Nanobody variants against an ABM domain-containing protein

A tryptophan on a helix, flanked by charged and polar side chains, marked the site studied on this bacterial ABM domain-containing protein. Every structure, gain and loss described here was estimated by computation, not measured.

Target sequence: MWRSDDGPILFRNTMRITDGHLEEFRDAVRRAVEFVEAHGPQLMVDVFVDEERMVAHSYQLYRDSDAIREHWQLSDPYIRGVMEHCAVESFEVHGDPDDDIRAGLRPMAEGGVPLTITGRTVGFARFV

Starting nanobody: QVQLQESGGGLVQAGGSLRLTCALSERLSRAYALGWFRQPPGKEREFVASLRLSDGSTHYTDSVKGRFTISRDNAENTLYLQMNSLKTEDTAVYYCAARLGPFGYSAEDYHYWGQGTQVTVSS

In silico complex, binder last:
Amino acid sequence: MWRSDDGPILFRNTMRITDGHLEEFRDAVRRAVEFVEAHGPQLMVDVFVDEERMVAHSYQLYRDSDAIREHWQLSDPYIRGVMEHCAVESFEVHGDPDDDIRAGLRPMAEGGVPLTITGRTVGFARFV
Amino acid sequence: QVQLQESGGGLVQAGGSLRLTCALSERLSRAYALGWFRQPPGKEREFVASLRLSDGSTHYTDSVKGRFTISRDNAENTLYLQMNSLKTEDTAVYYCAARLGPFGYSAEDYHYWGQGTQVTVSS
């Protein structure tokens, strides 16, 4: 069980899929998730696609802020490959990322993407 | 508190060379991108060069392509700007800076900045 100042950080990224790019988006996401499963620092990555609305939700659980930085560096070409087929519609952070992660996210919010950062009250995770 | 510190500026004749050095704090070894900017006399700060840490890729403003080279020494945690074939219009205060995430490209998107080093190119 985690308290408010400890525990992992959860990102929820809502993406608008570019019209006509559904297959390209699915392929890019699959490649990115396969890479991260093999090499990345995340505790969990899960991606859901609503084909009728052309919207995807990505959930990524990080042990800490260092894991986020590692992902941004290590997975950069895969992240850019996914972003060729979508735009970020909103971005939610749950937990307490450090000041450098907050500063790294700020340009997205200044570019007009709704960004929220919400602290943990309590939580746990149990994986199969 | 100082995260980036420039050195190597000075007076140089046109056609000459100068190498700028930026000492990076340990914190910035995990930055997303590093860059050089310059502020010519009476003008706004402008982009010169950047280096993305994930793959080492570099980008340059058109006026310095072929003359300037940005590079990084991973072991020494140091950023360089090699400036060759210097012109009087290269006269400026040069700043190193760090961008902490994959979002944004302009000076406003860089979070940590050095104090600057003066480069003066005489004719």

Residues were numbered sequentially along each chain, not by an antibody scheme. All mutations were in the binder, and each variant was built on the best design so far.

Variant 1. Tyr32His + Leu53Ile + Leu100Glu changed all three CDRs. Tyr32 had packed against target Trp72 and Asp76 and hydrogen-bonded to the latter, Leu53 had grazed target Gln73, and Leu100 had rested on target Asp100. Placed in the starting design, these mutations shifted predicted binding very unfavorably. No reliable pose emerged, though a glutamate beside target Asp100 may have been repelled.

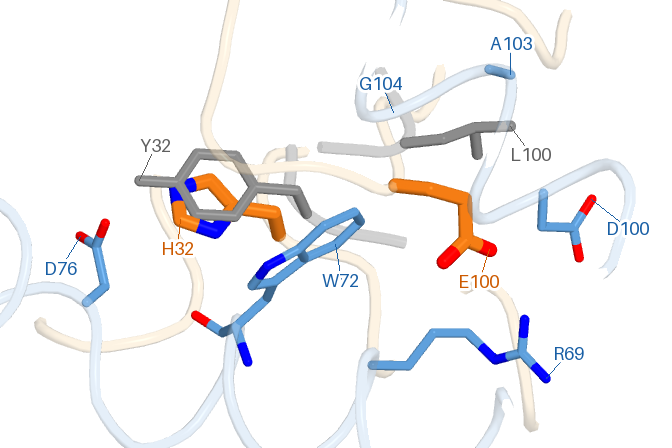
Leu100Glu and Tyr32His near target Trp72, Asp76 and Asp100, with old side chains gray, new ones orange and target residues blue. In every panel, a dashed line is a polar contact in that particular model; the text counts only contacts that most of the models share.

Variant 2. In Arg30Gly + Leu100Phe, CDR1's Arg30 had lain against target Arg69 and made a backbone hydrogen bond to target Gln73, while Leu100 had met target Asp100. With both mutations present, the modelled hold loosened greatly. Gly30 kept only glancing contact, Phe100 added target Arg69, and binder Ser29 gained a backbone bond to target Gln73. These contacts did not single out a cause.

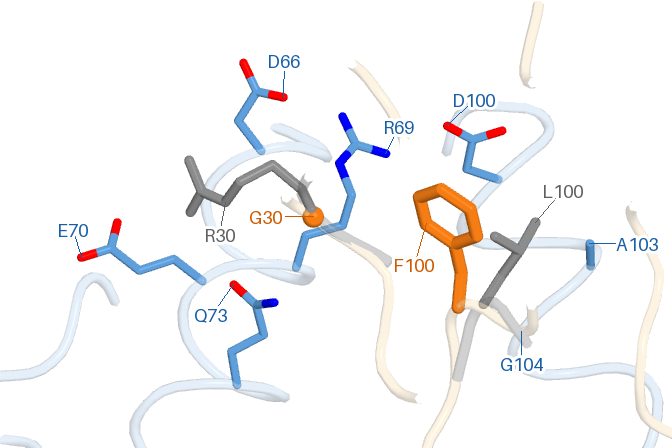
Leu100Phe and Arg30Gly with target Arg69, Gln73 and Asp100.

Variant 3. Leu100Phe + His111Gln replaced CDR3 residues that had touched target Asp100 and Ala103, respectively. This binder was predicted to underperform the starting design by a wide margin. Phe100 again reached target Arg69 and Gln111 bonded to the backbone of target Ala103, but binder Ser54 lost contact with target Asp76. The bulkier ring may have disturbed the fit.

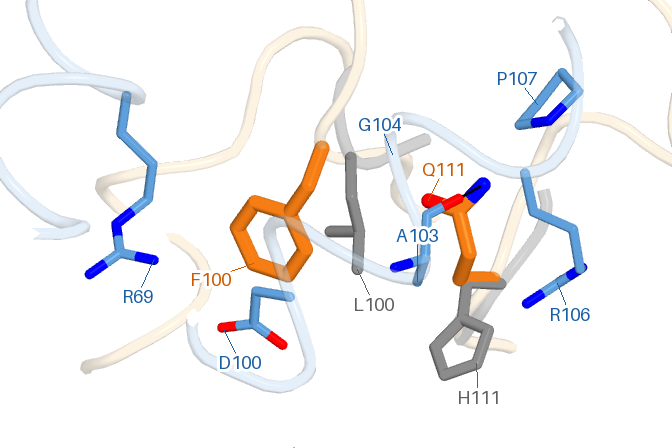
Leu100Phe and His111Gln with target Arg69, Asp100 and Ala103.

Variant 4. Ser29Glu + Asp109Leu altered a CDR1 serine that had brushed target Gln73 and a CDR3 aspartate that had sat on target Pro107, near the target's like-charged Glu110. The computed verdict was strongly destabilizing for binding. The binder could not be placed with confidence, leaving the cause unclear.

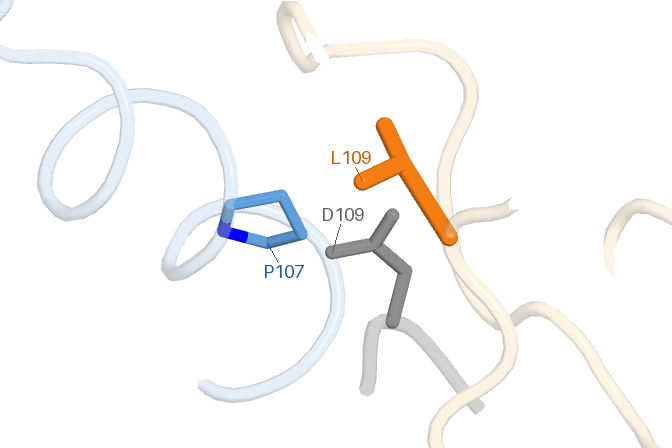
Asp109Leu beside target Pro107.

Variant 5. Leu100Phe + Phe103Trp + His111Gln repeated the mutations facing target Asp100 and Ala103 and enlarged CDR3's Phe103, which had packed against target Leu105 and Met108. The takeaway was that predicted binding deteriorated. Trp103 kept those partners and added target Trp72. The loss was smaller than in variant 3, which differed only at this position, suggesting that the tryptophan helped.

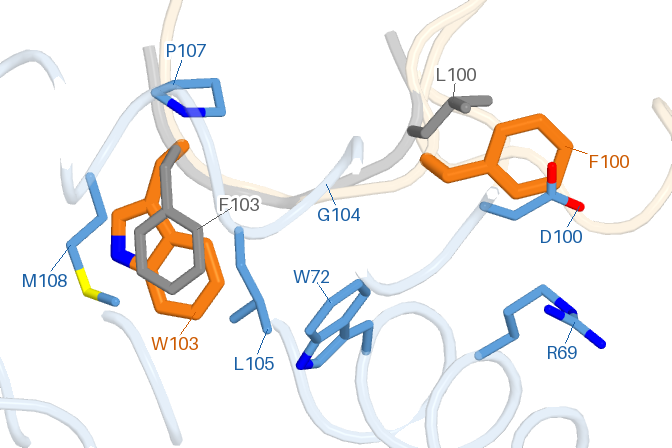
Phe103Trp and Leu100Phe with target Arg69, Trp72, Asp100, Leu105 and Met108.

Variant 6. In Arg52Lys + Phe103Trp, CDR2's Arg52 had formed a salt bridge with target Asp76 close to target Arg80, and Phe103 had covered target Leu105 and Met108. When the binder took on this pair, its predicted engagement was enhanced, making it the best design so far. Lys52 kept the bridge, and Trp103 contacted target Trp72, Phe91, Leu105, Pro107 and Met108, although binder Ser54 let go of target Asp76. The larger indole probably filled this hydrophobic patch better, but lysine may also have contributed.

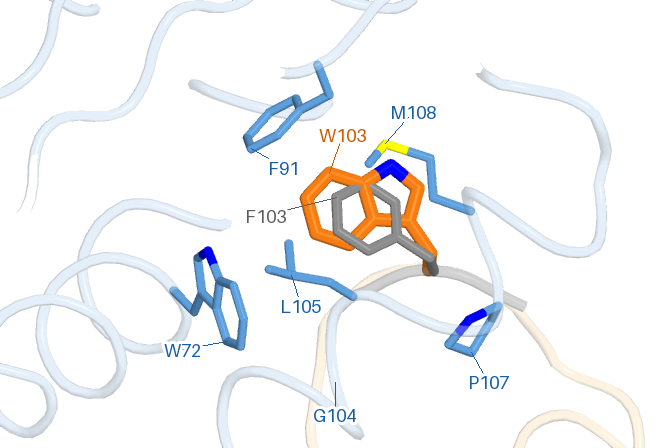
Phe103Trp among target Trp72, Phe91, Leu105, Pro107 and Met108.

Variant 7. Tyr32His + Asp109Met replaced the tyrosine on target Trp72 and Asp76 and the aspartate on target Pro107. Introduced into variant 6, they shifted computed binding sharply for the worse. No dependable structure resulted. Histidine may have been too short to reproduce tyrosine's packing and hydrogen bond.

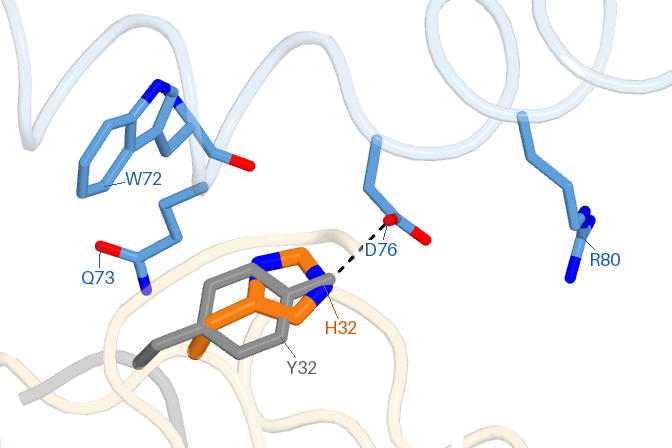
Tyr32His with target Trp72, Gln73, Asp76 and Arg80.

Variant 8. Tyr32Phe + Trp103Thr changed two rings that had touched target Trp72, one also bonded to target Asp76 and the other spanning the hydrophobic patch. With these present, the expected hold became much looser. The pose was uncertain, but phenylalanine lacks the bonding hydroxyl and threonine is far smaller than tryptophan, so either could have been responsible.

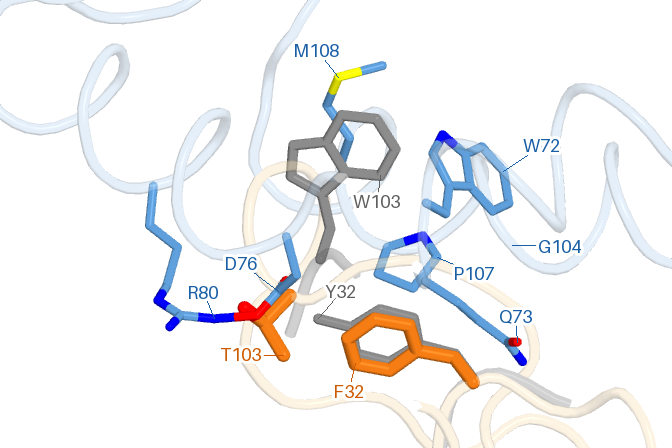
Trp103Thr and Tyr32Phe, laid onto the earlier design's pose, with target Trp72, Asp76, Pro107 and Met108.

Variant 9. Lys52Arg + Leu100Phe exchanged the lysine bridging to target Asp76 and the leucine on target Asp100. This binder fell far short of variant 6 in predicted binding. Phe100 reached target Arg69, while Arg52 stayed near target Arg80 without the bridge. Binder Tyr32 lost target Trp72, and binder Arg30 lost a salt bridge it had acquired with target Asp66. New hydrogen bonds from binder Ser29 and Ser54 apparently could not compensate.

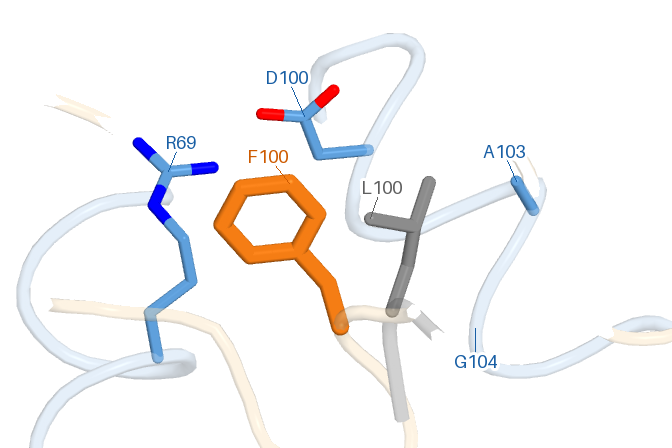
Leu100Phe with target Arg69, Asp100, Ala103 and Gly104.

Variant 10. Tyr32His + Tyr110Trp replaced the tyrosine on target Trp72 and Asp76 and a CDR3 tyrosine that had skimmed target Arg106. The pair was computed to be heavily destabilizing for binding. As with the earlier His32 variants, no trustworthy pose was found, casting suspicion on that shared mutation.

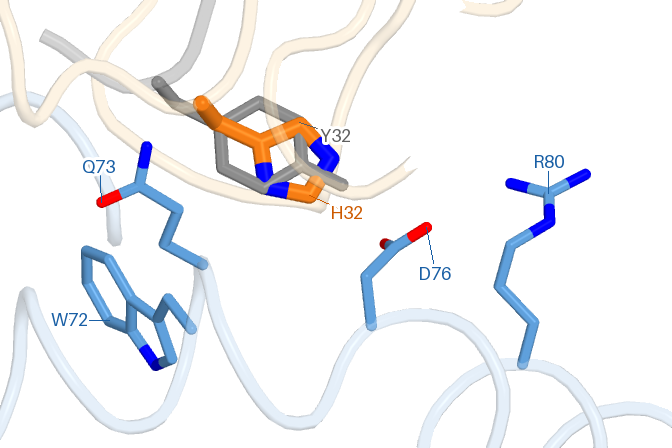
Tyr32His beside target Trp72 and Asp76.

Variant 11. In Arg30Gly + Trp103Phe, Arg30 had bridged to target Asp66 near the target's like-charged Arg69, and Trp103 had filled the hydrophobic patch. In short, modelled binding deteriorated severely. Gly30 made a backbone bond to target Gln73, while Phe103 missed target Trp72 and Phe91. Losing those aromatic contacts plausibly mattered, though the mutations were not separated.

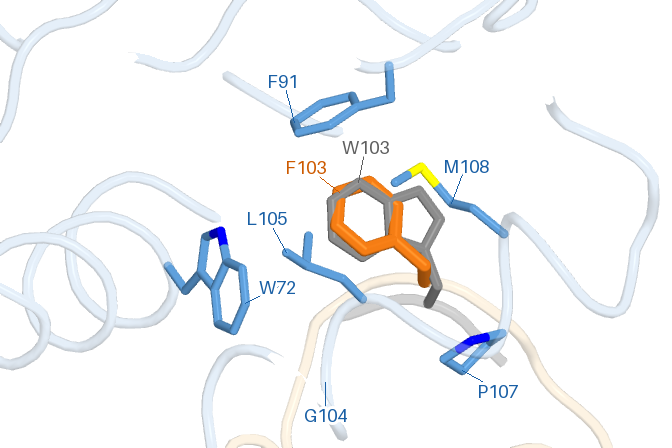
Trp103Phe among target Trp72, Phe91, Leu105, Pro107 and Met108.

Variant 12. Pro102Val + His111Tyr changed CDR3 residues that had leaned on target Trp72 and Ala103, respectively. Once the binder took them on, its expected engagement was badly impaired. No convincing pose was available to explain this, although removing proline might have relaxed the loop carrying binder Trp103.

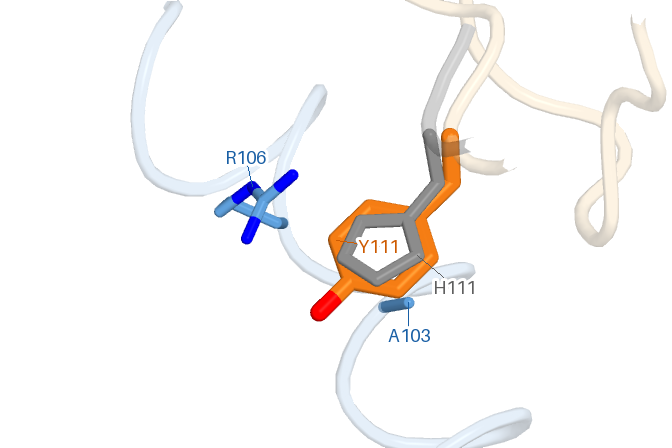
His111Tyr with target Ala103 and Arg106.

Variant 13. Ser54Gly + Asp109Ala trimmed a CDR2 serine then resting on target Gln73 and the aspartate on target Pro107. Placed in variant 6, they shifted predicted binding favorably and were carried forward. Gly54 hardly reached target Gln73, while Ala109 still met target Pro107. A small nonpolar group may have suited the proline ring better than a carboxylate, but the contacts offered no clear explanation.

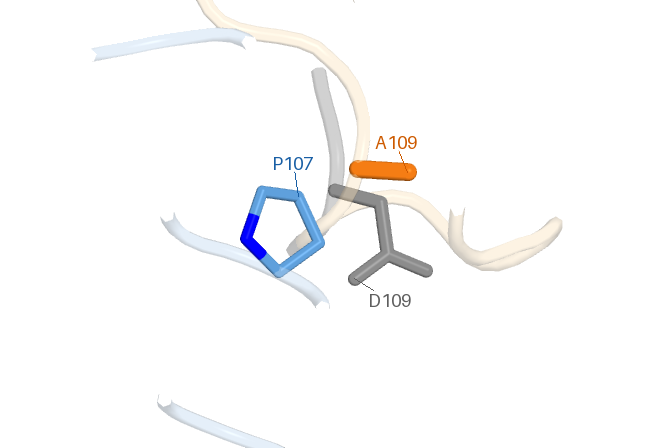
Asp109Ala beside target Pro107.

Variant 14. Arg30Gly + His111Gln + Tyr112Arg replaced the arginine bridging to target Asp66, the histidine on target Ala103 and a CDR3 tyrosine hydrogen-bonded to target Asp100. With all three present, the modelled hold tightened relative to variant 13, giving a new best design so far. Arg112 formed a salt bridge with target Asp100, Gln111 stayed on target Ala103, and binder Ser29 gained a backbone bond to target Gln73. Gly30 shed both arginine's bridge and its charge conflict with target Arg69. The new charge pair was a plausible contributor, though never isolated.

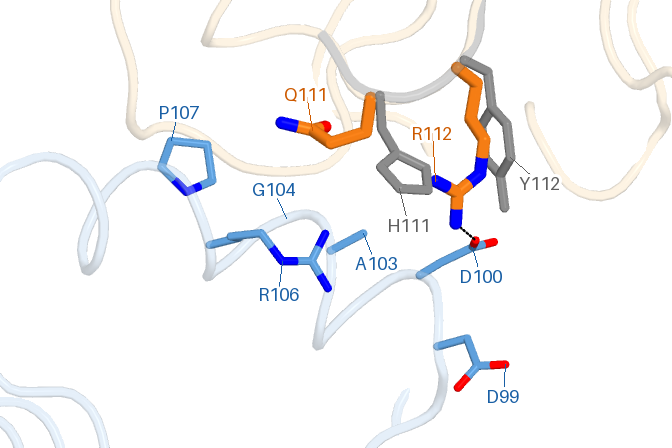
His111Gln and Tyr112Arg with target Asp99, Asp100 and Ala103.

Variant 15. Gly30Trp + Ala31Leu + Pro102Trp enlarged three small residues. Gly30 had grazed target Arg69 and Gln73, Ala31 had made a backbone bond to that glutamine, and Pro102 had touched target Trp72. This binder was predicted to underperform variant 14 greatly. Yet Leu31 kept the bond, Trp30 packed against target Arg69 and Asp100, and Trp102 met target Trp72, Ile79 and Met83 and bonded to target Asp76. The added contacts did not explain the loss; loop strain was one possibility.

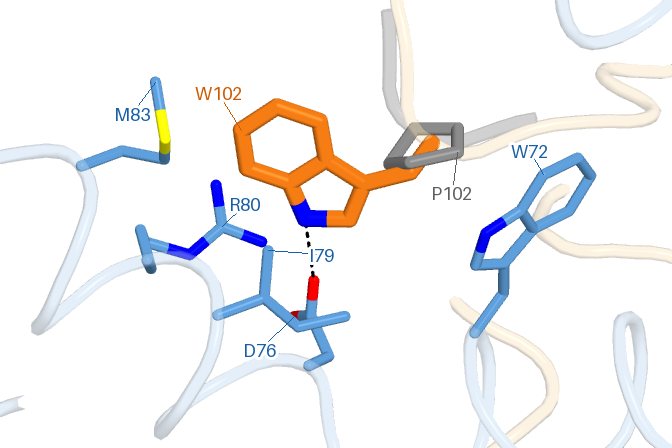
Pro102Trp with target Trp72, Asp76, Ile79 and Met83.

Variant 16. Ala31Ser + Leu53Val altered two neighbors of target Gln73, the first bonded to it through the backbone and the second in faint contact. The predicted verdict against variant 14 was strongly destabilizing. With no credible pose, the cost of such modest mutations went unexplained.

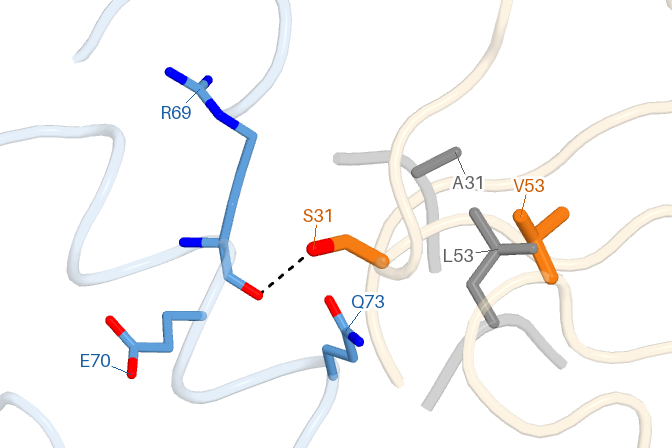
Ala31Ser and Leu53Val with target Arg69, Glu70 and Gln73.

Variant 17. Gly30Pro + Pro102Leu replaced the glycine brushing target Arg69 and Gln73 and the proline on target Trp72. The upshot was a steep deterioration in computed binding. The complex could not be modelled reliably. Adding one proline and removing another may have reshaped CDR1, CDR3 or both.

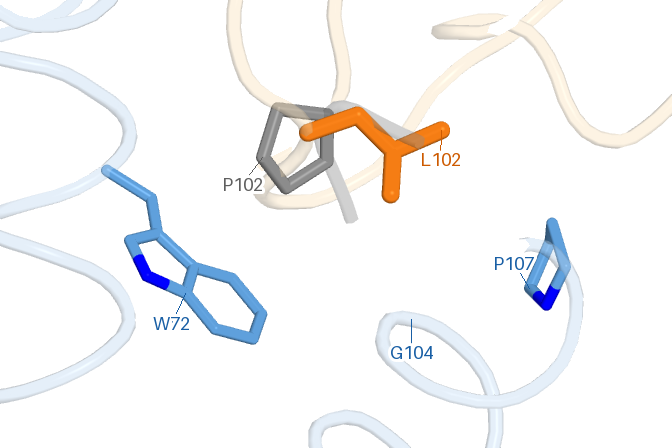
Pro102Leu with target Trp72, Gly104 and Pro107.

The best design overall was variant 14, carrying Arg30Gly + Arg52Lys + Ser54Gly + Phe103Trp + Asp109Ala + His111Gln + Tyr112Arg. Its interface was modelled with confidence, and its predicted binding was far better than the starting nanobody's.

Final sequence: QVQLQESGGGLVQAGGSLRLTCALSERLSGAYALGWFRQPPGKEREFVASLKLGDGSTHYTDSVKGRFTISRDNAENTLYLQMNSLKTEDTAVYYCAARLGPWGYSAEAYQRWGQGTQVTVSS

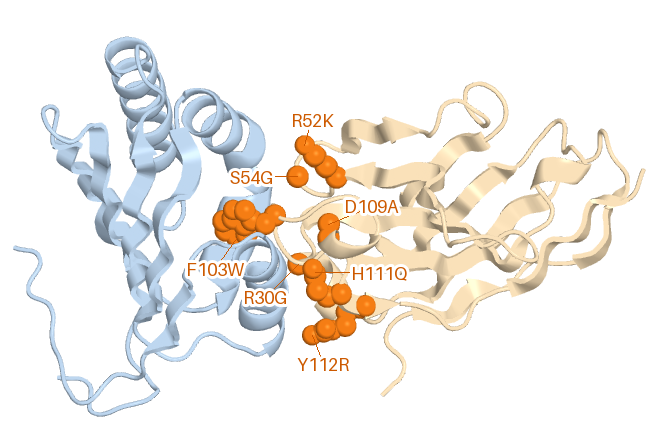
The whole final complex, with the target pale blue, the binder pale orange and side chains that differ from the start as orange spheres.

The predictions favored a binder that surrounded target Trp72 with rings: tyrosine at 32, also bonded to target Asp76, proline at 102, and tryptophan at 103, extending over target Phe91, Leu105, Pro107 and Met108. Around this core they favored positive partners for the target's aspartates, with binder Lys52 at target Asp76 and binder Arg27 and Arg112 at target Asp100, where binder Leu100 also packed. Binder Ser29 and Ala31 held target Gln73 through backbone bonds, and small residues at binder positions 30, 54 and 109 suited the preferred combination.

The predictions disfavored every variant that replaced binder Tyr32, Ala31 or Pro102, shrank Trp103, or put phenylalanine or glutamate at binder position 100. Because those mutations always came with others, they were patterns to avoid rather than proven individual causes.